# Nanobody design against GTP-dependent dephospho-CoA kinase

Target, GTP-dependent dephospho-CoA kinase from Thermoprotei: MREPVGILIEGEDFYEVARKVSSIIREDRSWCVGDLVVKTLIDIGFVPDVAIIDGKTLREKEIDIKPIEHIYRSYGEIFKIKNPSGHINLEIIDLIKKIVEIKRKTLILVDGEEDLLSLPVIAYAPDNEYVIYGLPGRGVIVIKINSFIREKVFKILEQMIPIAYDS

Starting nanobody (numbered sequentially along the chain): QVQLQESGGGLVQPGGSLRLSCAASGSTFGIIGMGWYRQVPGKERELVATIFSGGHTNFADSARGRFTISRGNAKNTVYLQMNNLKPEDTAVYYCWSLKLDVDLTETWGQGTQVTVSS

Co-folded model of the target and the binder:
């Protein structure tokens, strides 16, 4: 009855983990959340279709974000957005819906908390697209979006945020 | 696989203060959020306050301005400071955690009673 929600890919060699991630995704549309996982995928030559980063981890590691910005500016779209509270900003939901339609590689630069943004991505991105994010201290999670995980995420968002999503 | 242990509940007079603590143990990797919900008998469990890995917090309207939430040094402990308590704050308070793992696992504590007597 239960479908697998996702796959945890573990390893101390970040580049080997990233290669495994890219081989699972292949040509399907991918949403990658997190500074380090985005950087590592790009380093091995895999540019996520949508990347969501806040830059904090990269700055802490003294890694320049400008090469990442340059890559996405070359493909077309960079958006900057604030998500400063524990609330899911309706603006980010609207942006995700817009990105679903434009079908160009996109970078979202977040001022605030990006870790939570895998949740609205799972909720609003199409079935069969991939969400990739880091699990601190363990590895990288790869989720192929389906109705089961989407429904679970909606239930979680309801419990976290008293004000429901705009319909 | 995650265990949550609450402490700090009790009986307090209106206008008083309490500090709730919750410690997470077990497989705590990947916890991105912790917080507090409460339940009055016969009603649904409701949000009180949550705090997430980036330090962002949520508060129910009834708690805003009176309660604060914080994380401990190891980030596996969450605290709820409740000030200016009112009789309507009387409830069982449950610690909650969310792992952003493959199962999006939520974990609940066993609860601690808070009673604000007039």
């Amino acid at each position: 009855m239960r479908e697998p929600v996702g796959i945890l890919i573990e390893g101390e060699d970040f580049y080997e983990v990233a290669r495994k991630v890219s081989s699972i995704i292949r040509e399907d549309r991918s949403w990658c959340v997190g500074d380090l996982v985005v950087k590592t995928l790009i380093d091995i030559g895999f540019v996520p279709d949508v990347a969501i980063i806040d830059g904090k981890t990269l700055r802490e590691k003294e890694i320049d974000i400008k090469p990442i910005e340059h890559i996405y500016r070359s493909y077309g779209e960079i958006f900057k957005i604030k998500n400063p509270s524990g609330h899911i900003n309706l603006e980010i939901i609207d942006l995700i819906k817009k990105i679903v339609e434009i079908k160009r590689k996109t970078l979202i630069l977040v001022d605030g908390e990006e870790d939570l943004l895998s949740l609205p991505v799972i909720a609003y991105a199409p079935d069969n697209e991939y969400v990739i994010y880091g699990l601190p201290g363990r590895g990288v999670i790869v989720i192929k979006i389906n109705s089961f995980i989407r429904e679970k995420v909606f239930k979680i968002l309801e419990q976290m945020i008293p004000i429901a999503y705009d319909s | 696989q995650v265990q949550l242990q609450e402490s700090g509940g009790g009986l307090v007079q209106p206008g008083g203060s309490l500090r709730l603590s919750c410690a997470a143990s077990g497989s705590t990797f990947g916890i991105i959020g912790m917080g507090w919900y409460r339940q009055v008998p016969g009603k649904e469990r409701e949000l009180v306050a949550t705090i997430f890995s980036g330090g962002h917090t949520n508060f129910a309207d009834s708690a805003r301005g009176r309660f604060t939430i914080s994380r401990g040094n190891a980030k596996n402990t969450v605290y709820l400071q409740m000030n200016n308590l009112k009789p309507e704050d009387t409830a069982v308070y449950y610690c909650w955690s969310l792992k952003l793992d493959v199962d999006l696992t939520e974990t609940w504590g066993q609860g601690t009673q808070v009673t604000v007597s007039s």

All structures and outcomes here were predicted computationally, and none was checked by experiment.

1. Following G30R/G54Y/H56P, the binder was predicted to bind less tightly than the starting baseline. Its Gly30 in CDR1, and Gly54 and His56 in CDR2, had only grazed target Leu135, Glu113 and Gly86, respectively. The variant had no reliable pose. Replacing glycines and adding proline restricts a backbone, which may have distorted the loops.

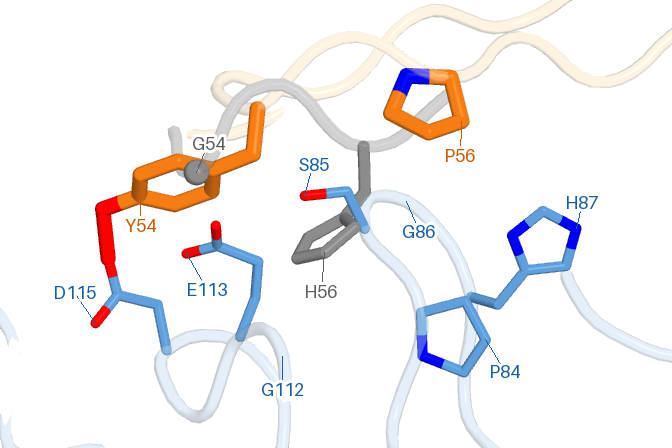
H56P and G54Y near target Gly86, His87 and Glu113, with old side chains in gray, new ones in orange and target residues in blue. Each close-up shows one of several predicted models, with close polar atoms joined by dashes; the text follows the consensus of the predictions, so the two can differ.

2. For predicted binding, F29E/T50N/L98F was beneficial, and it became the baseline. In CDR3, Phe98 kept leucine's contact with target Ile156 and also reached Leu119, plausibly covering this hydrophobic helical surface better. Binder Glu29 gave up phenylalanine's packing against target Leu135 and Arg138, while Asn50 in CDR2 brushed target Gln159. No mutation could be credited separately.

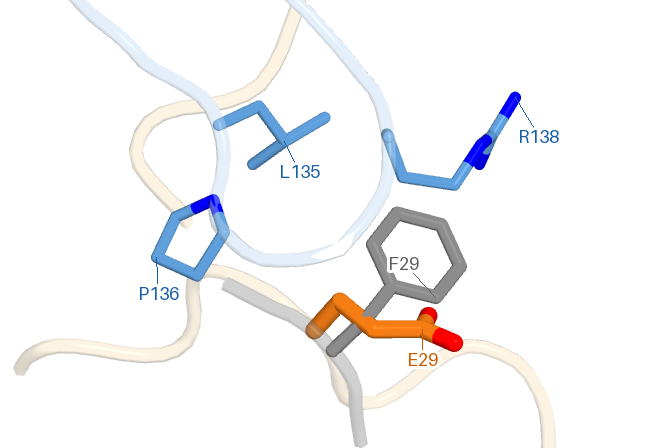
F29E beside target Leu135, Pro136 and Arg138.

3. The F52T/F59L/L100F variant was dropped, with weaker predicted binding. In CDR2, Thr52 lost the ring's packing on target Ile156 and Met160, and position 59 made no lasting contact either way. In CDR3, Phe100 retained target Leu119 and Tyr133 and added Ser118. Hydrogen bonds also rearranged elsewhere, leaving the cause unresolved.

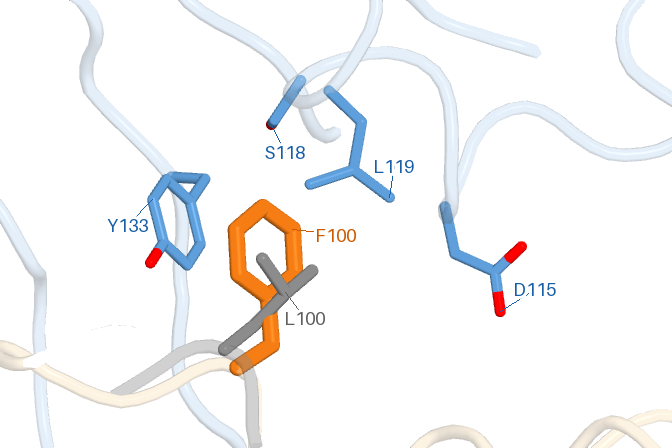
L100F among target Ser118, Leu119 and Tyr133.

4. As a result of F52D/F59Y/F98Y, much predicted affinity was lost. Binder Phe52 had rested on target Ile156 and Met160, and Phe98 on Leu119 and Ile156, while Phe59 lay off the interface. No dependable pose emerged. Burying a charge is costly, so aspartate against that nonpolar surface was a plausible cause.

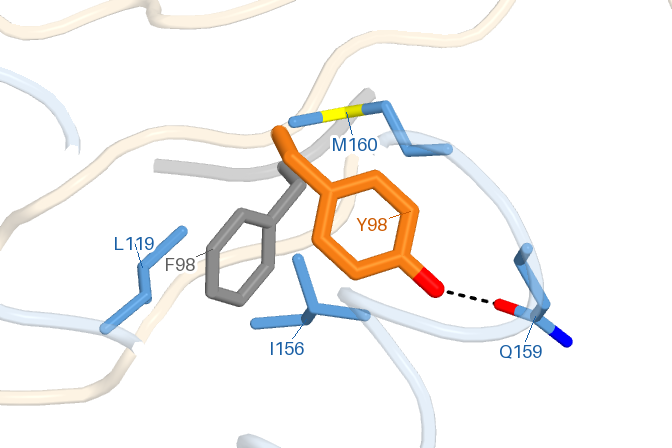
F98Y near target Leu119, Ile156 and Met160.

5. The predicted outcome of N58S/L100D/L104N was a large loss of binding. In CDR2, Asn58 had hydrogen-bonded to the backbone of target Gln159. In CDR3, Leu100 had lain against target Leu119 and Tyr133, and Leu104 against Lys152. The variant could not be placed with confidence, perhaps because polar groups had replaced both hydrophobic side chains.

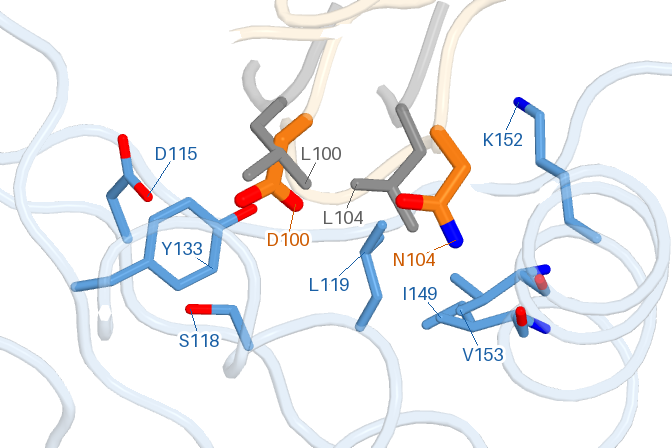
L100D and L104N, with the variant laid onto the earlier pose, near target Leu119, Tyr133 and Lys152.

6. Following E29I/I32F/H56T, the binder was expected to bind far less tightly. Its Glu29 had made only glancing contact, but Ile32 in CDR1 had fitted against target Leu116 and Leu119, and His56 had hydrogen-bonded to target His87 and the Met160 backbone. A ring at position 32 may have been too bulky, although no trustworthy pose was available to show it.

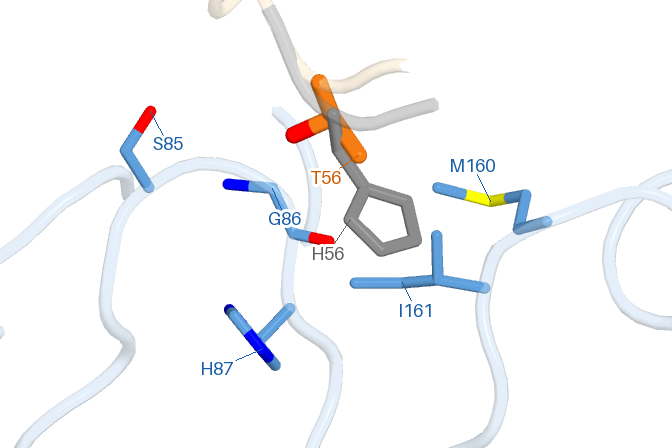
H56T near target Gly86, His87 and Met160.

7. For predicted binding, N50T/H56G/D103N was neutral, and the baseline stayed. Binder Thr50 skimmed target Gln159 as asparagine had, and Gly56 gave up histidine's hydrogen bonds. In CDR3, Asn103 kept the hydrogen bond to target Lys152, which came from the binder's backbone and so needed no particular side chain.

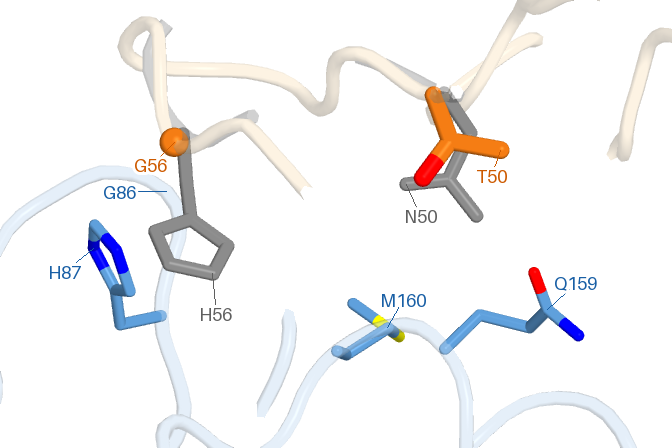
H56G and N50T near target Gly86, His87, Gln159 and Met160.

8. The L104W variant was set aside, as it was predicted to bind more weakly. Binder Leu104 had packed against target Lys152 and hydrogen-bonded to it through its backbone. This mutation alone left the pose uncertain, suggesting too little room for an indole beside that helix.

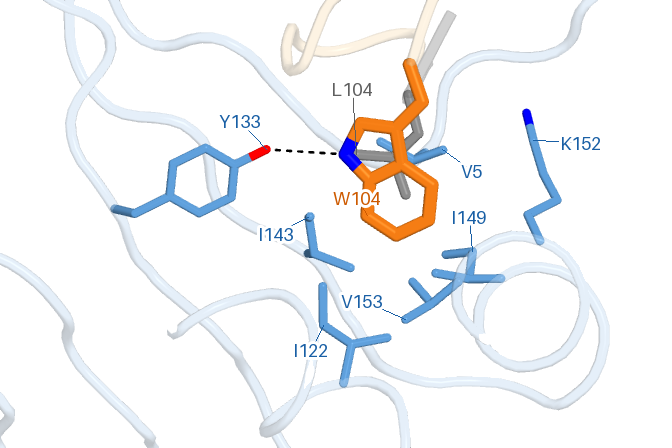
L104W among target Tyr133, Ile149, Lys152 and Val153.

9. As a result of F98Y/D103S/E106A, predicted affinity was neither gained nor lost, so the baseline stood. The pose shifted. Binder Tyr98 held target Leu119 and Ile156 and added Met160, and Ser103 kept the backbone bond to target Lys152. In CDR3, Ala106 lost glutamate's packing on target Ile156. Tyrosine at 98 was thus tolerated in this combination.

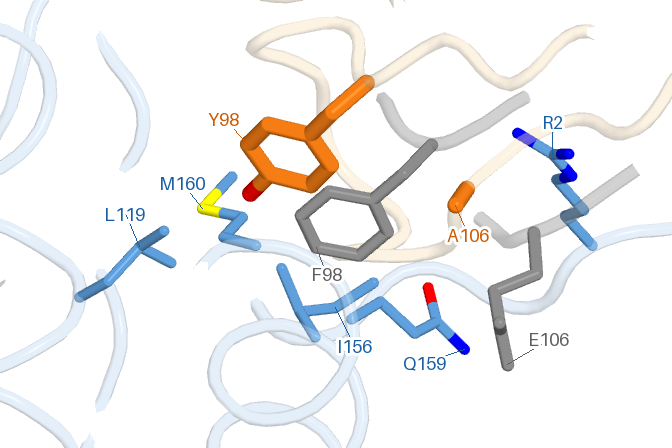
F98Y and E106A near target Leu119, Ile156, Gln159 and Met160.

10. The predicted outcome of I32T/F98Y/D103N was a steep loss of binding, with no credible pose. Binder Tyr98 and Asn103 had each appeared in a neutral variant, which cast suspicion on Thr32. Its hydroxyl probably suited target Leu116 and Leu119 less well than isoleucine's hydrocarbon, though the combination itself may have mattered.

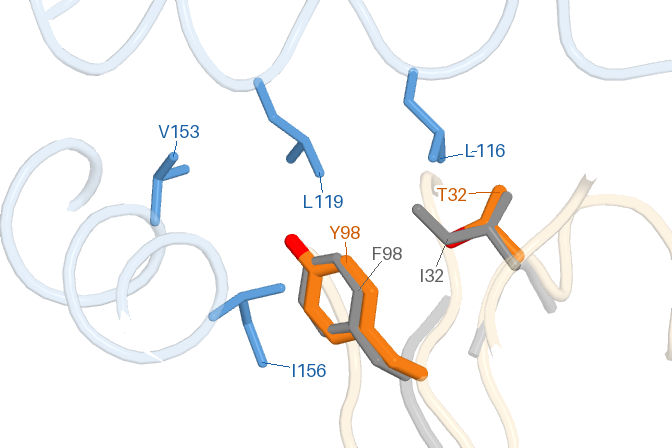
F98Y and I32T near target Leu116, Leu119 and Ile156.

11. Following H56G, the binder was predicted to bind far more tightly, and this variant became the baseline. Histidine's bonds to target His87 and Met160 gave way to a hydrogen bond from the Gly56 backbone to target Ser85. Binder Asn50 now bonded to the target's Met160 backbone, and Phe52 reached target Gly86. Removing the side chain apparently let CDR2 settle better. In variant 7, the accompanying mutations had presumably masked this benefit.

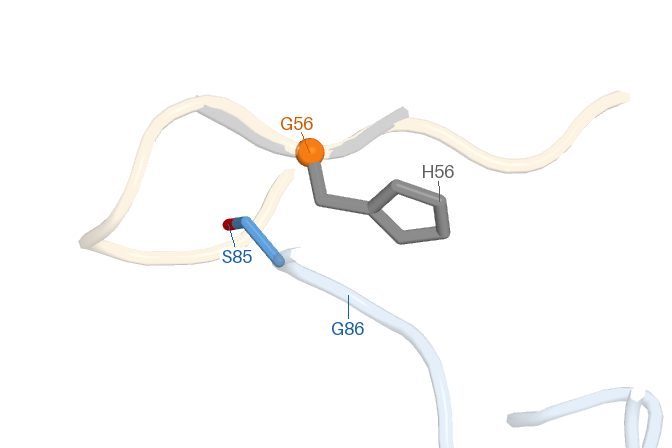
H56G beside target Ser85 and Gly86, with the earlier binder laid onto the variant's pose.

12. For predicted binding, N50F/L104V/E106N was detrimental. Binder Phe50 could not keep asparagine's hydrogen bond to the target's Met160 backbone, and Asn106 lost glutamate's bond to target Gln159. Binder Val104 left target Leu119 but packed along Ile149, Lys152, Val153 and Ile156. That broader packing seemingly did not repay the lost polar contacts.

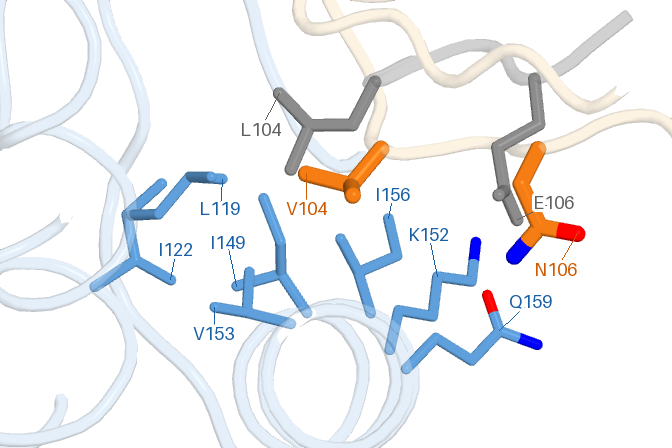
L104V and E106N near target Ile149, Lys152, Ile156 and Gln159.

13. The E29S/F52T/L100M variant was kept as the baseline, with stronger predicted binding. Binder Ser29 exchanged packing on target Arg138 for a hydrogen bond to the Pro136 backbone. Binder Thr52 released target Met160 and Ile161, kept Gly86 and Leu116, and hydrogen-bonded to Glu113. Binder Met100 packed as leucine had. F52T had also appeared in the weaker variant 3, so its value may have depended on Gly56 or the accompanying mutations.

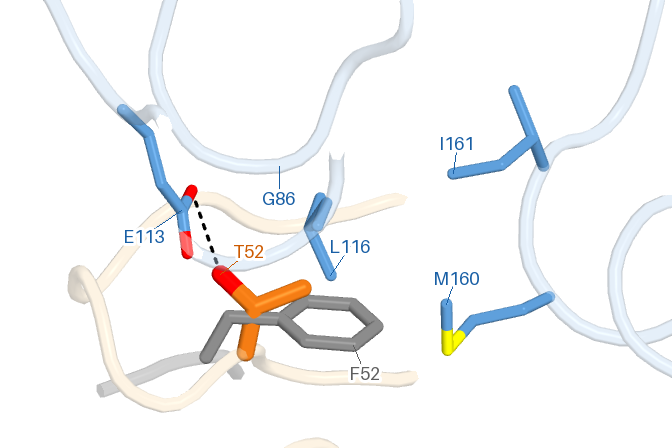
F52T among target Gly86, Glu113, Leu116 and Met160.

14. As a result of N50D, predicted affinity was lost. Binder Asp50 still touched target Met160 but no longer hydrogen-bonded to its backbone, and framework Tyr37 lost its hold on target Gln159. Asparagine's amide can donate a hydrogen bond to a carbonyl, whereas a similarly sized carboxylate cannot, which likely explained the difference.

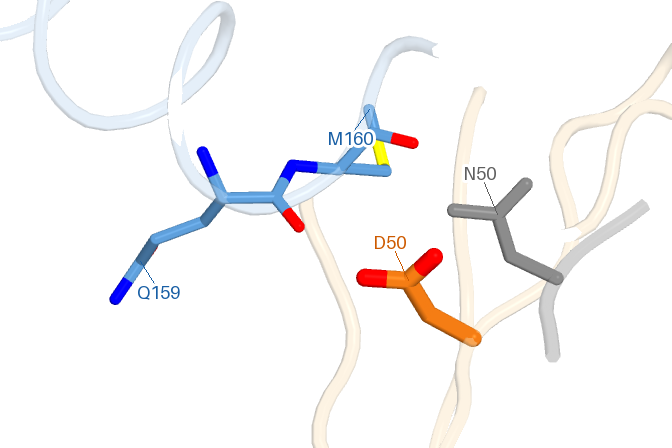
N50D beside target Gln159 and Met160.

15. The predicted outcome of T52E/N58Y/E106N was a major loss of binding. Binder Glu52 lost threonine's bond to target Glu113 and may have repelled that carboxylate. Binder Tyr58 still rested on target Pro162 but forfeited the bonds to the Gly86 and Met160 backbones. Binder Asn106, shorter than glutamate, only brushed target Gln159.

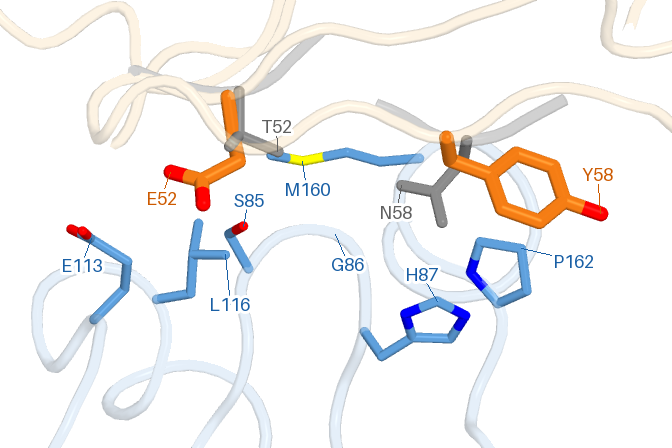
T52E and N58Y near target Gly86, Glu113, Met160 and Pro162.

16. Following I32V/N50T/M100L, the binder was expected to bind less tightly. Its Val32 packed on target Leu116, which isoleucine had only grazed in this baseline. Binder Thr50 kept the bond to the target's Met160 backbone, and Leu100 retained target Leu119 and Tyr133. Nearby CDR2 bonds to target Glu113 and Gly86 disappeared, but others formed, so the contacts offered no clear explanation.

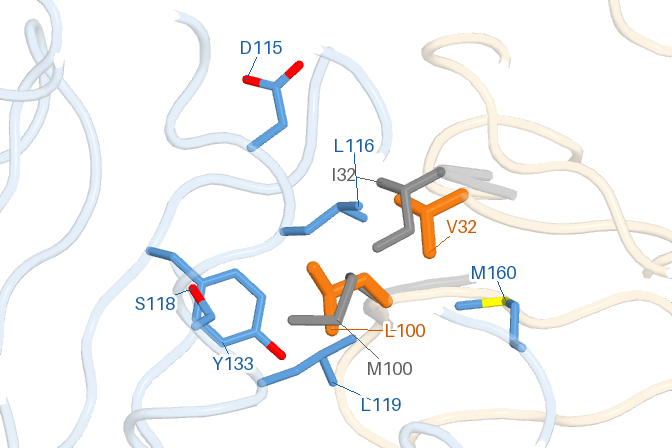
M100L and I32V near target Leu116, Leu119 and Tyr133.

17. For predicted binding, D101Y/D103M/L104Y was strongly detrimental. In CDR3, Asp101 had lightly touched target Tyr133, Leu135 and Ile141, while Asp103 and Leu104 had engaged target Lys152. No convincing pose remained. As with tryptophan, a ring at 104 may have crowded the helix, though the other mutations could have contributed.

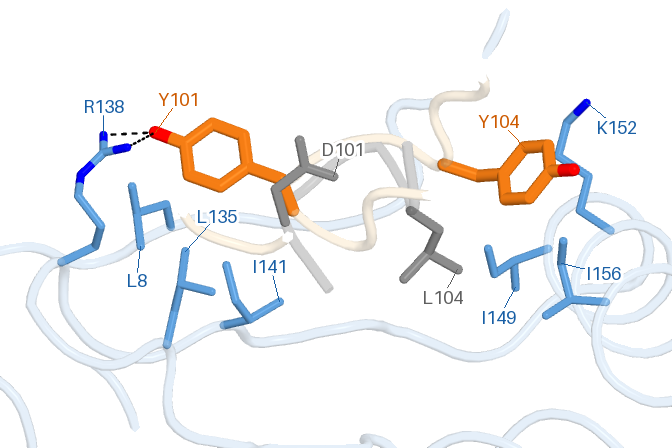
L104Y and D101Y near target Leu135, Ile141, Ile149 and Lys152.

Variant 13 was the best design overall, with a confidently modelled interface and much stronger predicted binding than the start. It carried F29S/T50N/F52T/H56G/L98F/L100M.

Final nanobody: QVQLQESGGGLVQPGGSLRLSCAASGSTSGIIGMGWYRQVPGKERELVANITSGGGTNFADSARGRFTISRGNAKNTVYLQMNNLKPEDTAVYYCWSFKMDVDLTETWGQGTQVTVSS

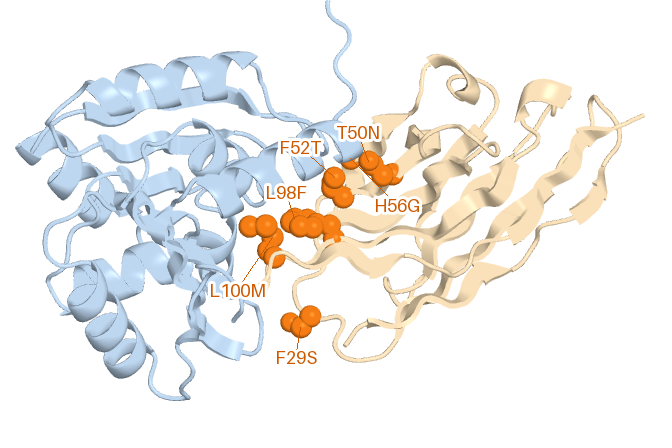
The final complex, with the target in pale blue, the binder in pale orange and side chains that differ from the start as orange spheres.

For this target, the predictions favored a hydrophobic CDR3 face. Binder Phe98 covered target Leu119 and Ile156, Met100 lay against Leu119 and Tyr133, and Trp96 against Met160. Binder Val102, never varied, packed on target Gly6, Ile7 and Leu8, while Leu104 and the backbone of position 103 held target Lys152.

Around that face, they favored compact, uncharged hydrogen-bonding side chains: binder Asn50 and Asn58 for the target's Met160 backbone, Thr52 for Glu113, and Ser29 for the Pro136 backbone. Binder Tyr37 and Glu106 engaged target Gln159. Glycine at binder position 56 gave the clearest individual gain.

Aspartate at binder position 50 and tryptophan at 104 were each disfavored alone. On weaker evidence from combined mutations, the predictions also argued against acidic residues at 52 or 100, a ring at 50 or 58, tyrosine or asparagine at 104, and replacing Ile32.